Student: How does this 94-residue minibinder sit on its target, a Gifsy-2 prophage protein from Enterobacterales?

Target: MGFYYVFQYKPKGMSSGKHLNVSEEFSDRNEAKRAKSRHMINDPDCVFSGIVQADSPAAVLQEIQAESLNRL

Starting design: SEGERNAQRTIAMVRKLVENLAEDAIEAYGLSPGQARELRQMHAAWFDDLVRLFRAKAAARGGPSSFEALMDIMAEVVAENPDPHPEELARRFS

Structure prediction before any mutation:
Amino acid sequence: MGFYYVFQYKPKGMSSGKHLNVSEEFSDRNEAKRAKSRHMINDPDCVFSGIVQADSPAAVLQEIQAESLNRL
Amino acid sequence: SEGERNAQRTIAMVRKLVENLAEDAIEAYGLSPGQARELRQMHAAWFDDLVRLFRAKAAARGGPSSFEALMDIMAEVVAENPDPHPEELARRFS
């Protein structure tokens, strides 16, 4: 059980950015927020998820993809 | 000075981030020109607050710092003061 965020490089015209990337595991939600914030500042062209608590990186990806489908 | 150059570099990166967040939201929600103008103004105000808080925190830590240290400070500021607009966007589309 840990905290994660997901990020994706935003493609510019080509579809190479389909791959979702899961962050390393954080034991503390605020550490995850700080790490995500630093990542956002360093890579403002990436798209980021909110902080997700999950048992594993695979569980994070299932939750994020379900949210995307539900938004339609 | 080197410290000030590093601070200006960090601020410029956050300016780009804040601008990108606003433009992404405008596109994602299909905002009208008037709504987009309001959202950009709200993001500009948020950016100004981030810079003020960043400079205050950097000064409290003794002034001139490396780029990496200033990035850590800004990351703390952004984490503590996230984008204020998710609920506001929901209201504007309801």

Tutor: It uses helices 1 and 3. Binder M13, V14, L17, M71 and M74 surround target I41, while binder A75, V78 and A79 lie along the target helix from K33 to R38. Binder E68 and D72 form salt bridges with target R38, and binder N20 and D24 make polar contacts with target loops. All structures and binding outcomes here are computed, with no experimental support.

Student: The starting design is our baseline, then. What happens with M71→E, at a helix 3 residue resting against target I41?

Tutor: The modelled interface deteriorates sharply, and no reliable pose emerges. The likely cause is that glutamate must shed water to sit beside isoleucine, which offers its charge nothing in return.

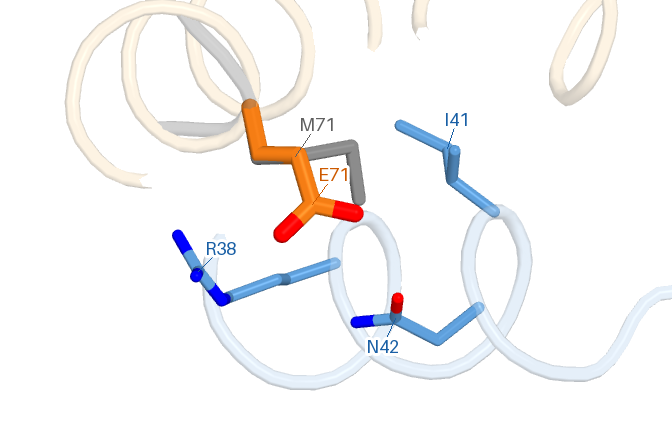
M71→E overlaid on the baseline pose, with the old side chain gray, the new one orange, and target R38, I41 and N42 blue. In every panel, a dashed line is a polar contact in that particular model; the text goes by what most predictions agree on, which may be fewer bonds.

Student: And M13→K on helix 1, where methionine touches target I41 and N42?

Tutor: Predicted binding is about unchanged, so the baseline stays. Lysine keeps the I41 contact but loses N42, and binder D24 switches its salt bridge from target K10 to R71. Lysine's flexible carbon chain can probably stand in for methionine.

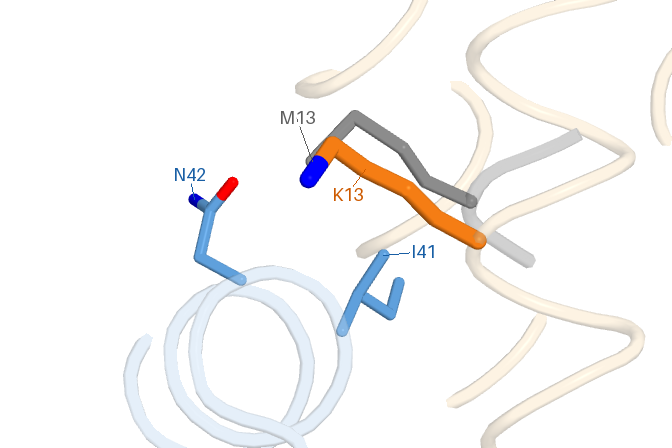
M13→K beside target I41 and N42.

Student: What about M13→T, L17→Y and M74→V together? All three original residues touch target I41, with M13 also reaching N42, and L17 reaching M40 and P44.

Tutor: This variant is a far poorer predicted binder, with no dependable placement. Shorter, branched side chains and a bulky tyrosine may spoil the fit around I41, but no single mutation can be blamed.

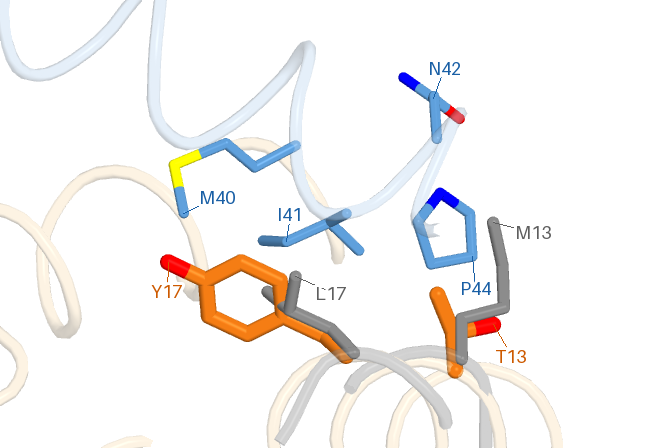
L17→Y and M13→T overlaid on the baseline pose near target M40, I41, N42 and P44.

Student: Binder N20, on helix 1, hydrogen-bonds to target D45 and the backbone of P44. How does N20→R fare?

Tutor: The modelled interface improves, and R20 enters the baseline. Arginine forms a salt bridge with D45 and lies against target R71, despite their like charges. Binder L21 now meets target R71 and L72, while binder D24 leaves K10 for R71. The charge pairing and added packing plausibly outweigh the repulsion.

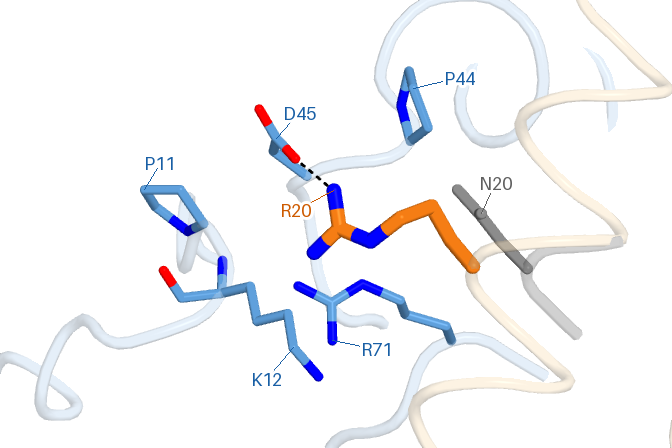
N20→R among target K12, P44, D45 and R71.

Student: Take M13→Q, D72→W and A79→E. M13 sits by target I41, D72 pairs with target R38 in the starting pose, and A79 lies against target K33 and R34, its backbone bonding to S37.

Tutor: They are predicted to destabilize the complex severely, leaving its arrangement uncertain. A lost salt bridge, crowding at position 79 or added polarity beside I41 could each contribute.

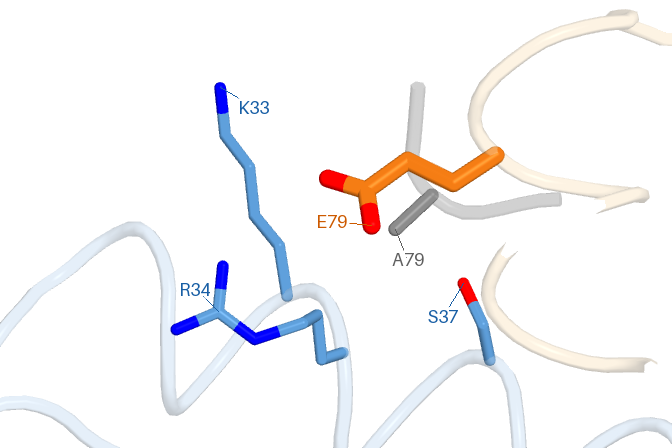
A79→E with target K33, R34 and S37.

Student: What does M13→F do alone, replacing that methionine next to target I41?

Tutor: It gives a much poorer predicted binder that finds no convincing pose. Since lysine is tolerated here, shape seems more important than hydrophobicity: a rigid ring may not fit where a slender chain can bend.

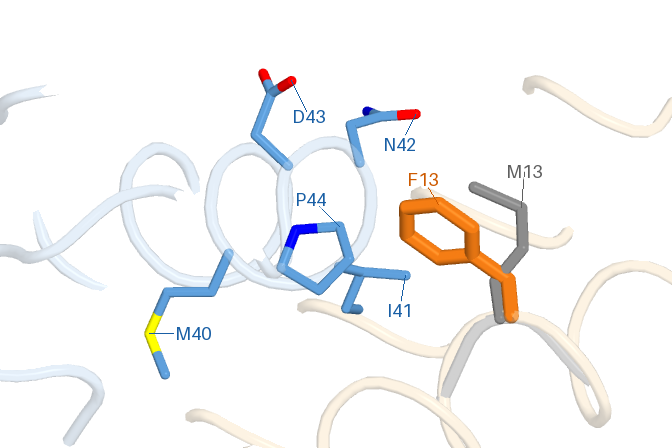
M13→F overlaid on the baseline pose beside target M40 through P44.

Student: How about L17→F, E27→D and V78→L? On helix 1, L17 contacts target M40 and I41, and E27 pairs with target K12. On helix 3, V78 touches target S37.

Tutor: The modelled interface deteriorates. F17 keeps M40 but loses I41, D27 retains the salt bridge, and L78 reaches both S37 and I41. Binder K16 also loses target P44, and binder M74 loses I41. The larger side chains may displace their neighbours, though their effects cannot be separated.

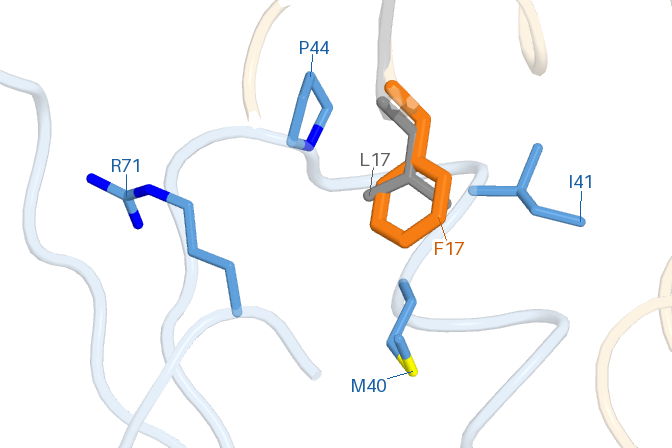
L17→F with target M40, I41, P44 and R71.

Student: Binder L21, on helix 1, leans on target R71 and L72. What comes of L21→E?

Tutor: It is predicted to destabilize the complex. Glutamate only grazes target M40, R71 and L72, and binder D24 loses its packing and salt bridge with R71. A nearby arginine does not guarantee an ion pair, and this partly nonpolar patch probably accommodates an acid poorly.

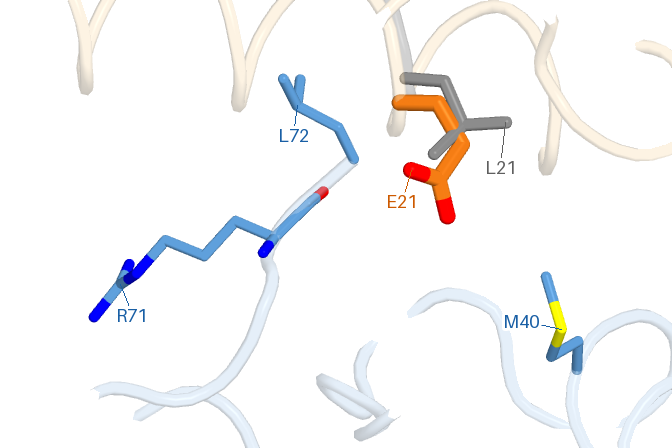
L21→E beside target M40, R71 and L72.

Student: And D24→W, one helical turn along, replacing the aspartate that pairs with target R71?

Tutor: That is a better predicted binder and becomes the baseline. Tryptophan lies against target loop residues N70 and R71. Binder R20 no longer sits close to R71's positive charge, and binder L21 loses its R71 and L72 contacts. The gain could reflect new packing, relieved repulsion or removal of the acid.

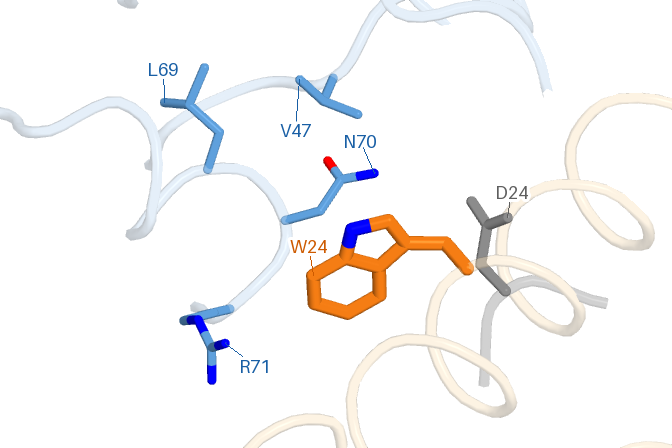
D24→W with target V47, L69, N70 and R71.

Student: Consider R20→N, M71→R and A75→L. R20 now touches target K12 and P44 and pairs with D45. M71 contacts target R38 and I41, and A75 contacts target S37 and R38.

Tutor: The modelled interface deteriorates greatly, and no pose is trustworthy. Plausible causes include giving up the D45 salt bridge, putting a positive charge beside R38, and crowding the helices where alanine fits.

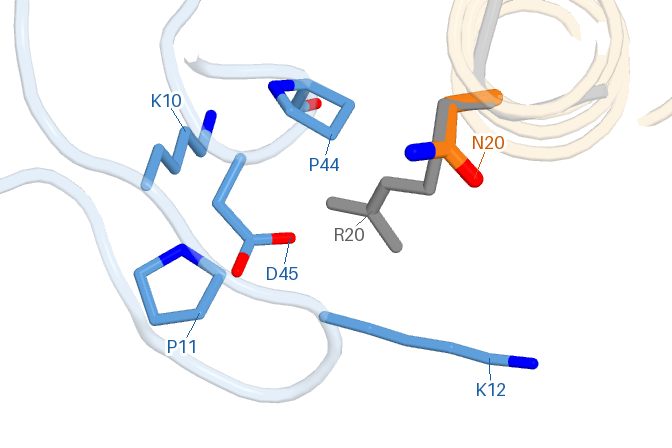
R20→N overlaid on the baseline pose near target K10, K12, P44 and D45.

Student: What about W24→N, given that the tryptophan rests on target N70 and R71?

Tutor: Predicted binding holds roughly level, and the baseline keeps W24. Asparagine merely brushes target V47, while binder E23 gains a salt bridge with target K12 and binder E76 meets target R34. Those contacts may compensate, or losing aspartate at position 24 may matter more than gaining a ring.

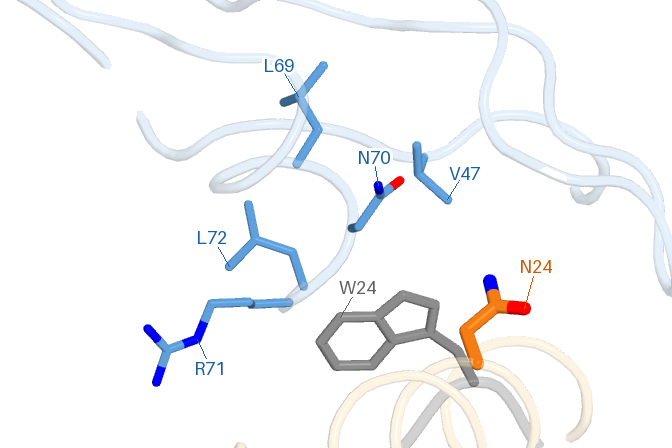
W24→N with target V47, N70, R71 and L72.

Student: Suppose M13→Q, R20→W and A75→Q come together, changing residues that contact target I41, D45 and R38, respectively.

Tutor: A large destabilization is predicted, without a settled binding mode. Tryptophan cannot replace arginine's charge pairing, and glutamine may be too large at 75 or too polar at 13. Their shares of the loss are unknown.

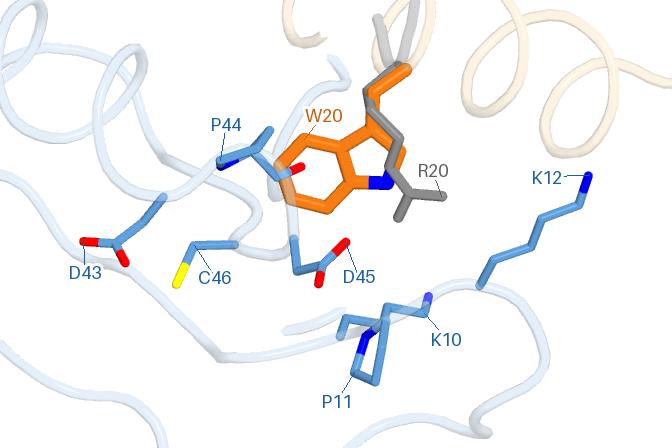
R20→W overlaid on the baseline pose near target K10, K12, P44 and D45.

Student: What happens with A45→D, P82→L and P86→M? Neither A45 on helix 2 nor P82 on helix 3 has a steady target contact, while P86 touches target L72.

Tutor: They are predicted to stabilize the complex, and all three join the baseline. L82 reaches target M40, M86 keeps L72, and the binder's D45 has no consistent partner. Binder L21 also gains M40, and binder D83 forms a salt bridge with target K33. Replacing prolines may regularize helix 3 while extending nonpolar contact, though no mutation is tested alone.

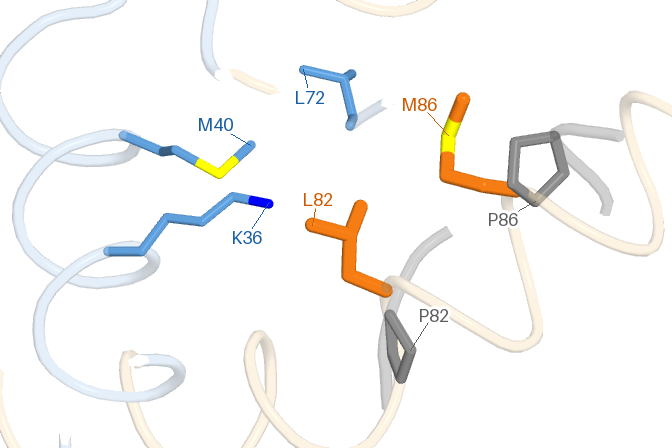
P86→M and P82→L with target K36, M40 and L72.

Student: And M13→E, L21→H and A79→T? M13 touches target I41 and N42, L21 touches target M40 and L72, and A79 sits against target K33, R34 and S37.

Tutor: The result is a far poorer predicted binder. E13 scarcely reaches I41, and H21 trades M40 for target R71 while keeping L72. T79 retains its packing and hydrogen-bonds to S37 and the K33 backbone. Those bonds apparently cannot offset poorer nonpolar coverage of I41 and M40, although threonine may carry its own cost.

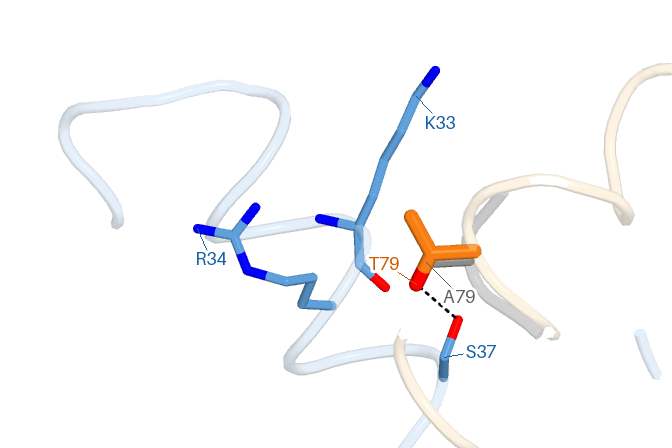
A79→T beside target K33, R34 and S37.

Student: How do L21→M, W24→N and M71→F fare? L21 contacts target M40 and L72, W24 now contacts target N70 and L72, and M71 contacts target R38 and I41.

Tutor: The modelled interface improves, making this the baseline. F71 spans target R38, I41 and N42, whereas M21 only skims M40 and N24 hardly reaches K10 and V47. Binder E27 gains a salt bridge with target K10, but binder M13, E68 and M74 lose their respective links to N42, R38 and I41. The ring's broader coverage is a plausible explanation, though the combination does not establish it.

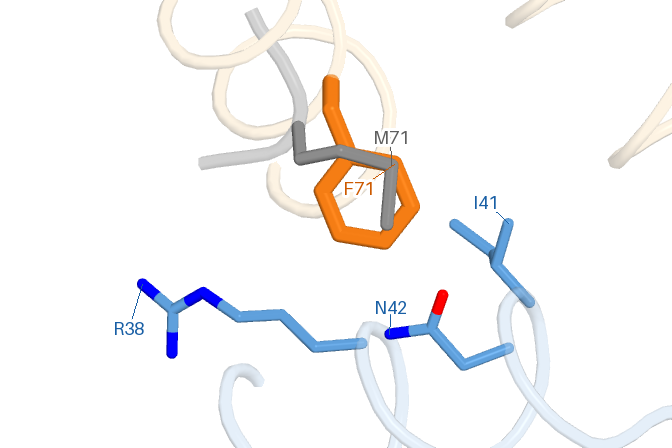
M71→F with target R38, I41 and N42.

Student: What about V14→F, M21→I and A79→L? V14 rests on target I41, M21 lightly touches target M40, and A79 lies against target K33 and R34.

Tutor: This set is predicted to destabilize the complex greatly and yields no credible pose, so the baseline stands. Extra bulk at 14 or 79 may hold the helices apart, and branching at 21 could also matter.

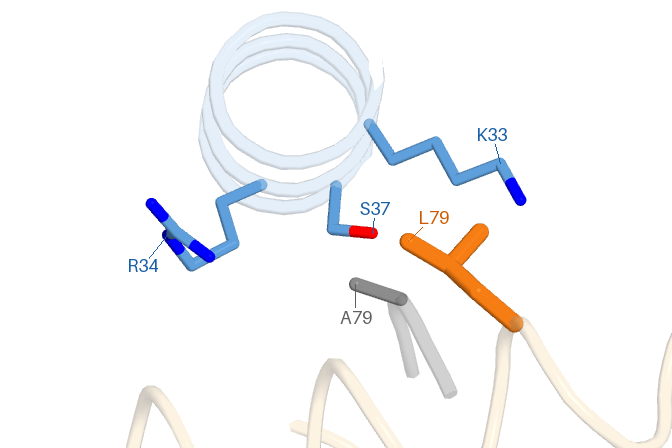
A79→L overlaid on the baseline pose beside target K33, R34 and S37.

Student: Which design comes out best overall?

Tutor: The one carrying N20→R, L21→M, D24→N, A45→D, M71→F, P82→L and P86→M, a far better predicted binder than the start.

Its sequence: SEGERNAQRTIAMVRKLVERMAENAIEAYGLSPGQARELRQMHADWFDDLVRLFRAKAAARGGPSSFEALFDIMAEVVAENLDPHMEELARRFS

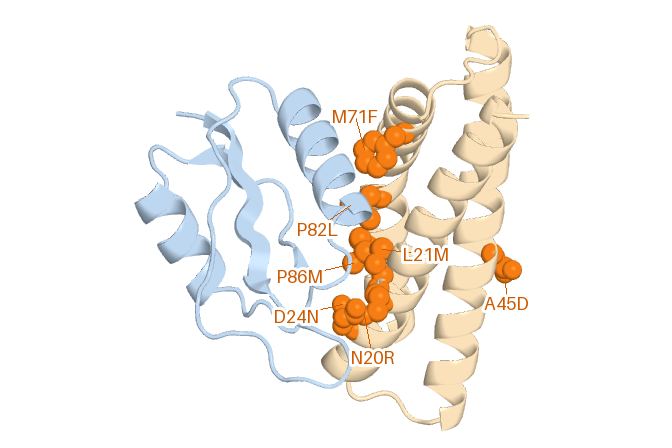
The final complex, with the target pale blue, the binder pale orange, and side chains that differ from the start as orange spheres.

Student: So what does this target want from a binder?

Tutor: The predictions favor a fitted nonpolar surface around target M40 and I41, supplied by binder M13, V14, L17, F71 and L82. Position 13 appears to need a slender, flexible chain, and 71 a hydrophobic one. Along the target helix, they favor keeping compact A75, V78 and A79, although larger replacements appear only in combinations.

Around that core, they favor complementary charges: binder R20 with target D45, binder E27 with target K10, and binder D83 with target K33. Position 24 accepts neutral tryptophan or asparagine. They argue against glutamate at 21 or 71, phenylalanine at 13 and, more tentatively, extra bulk at 14 or 17.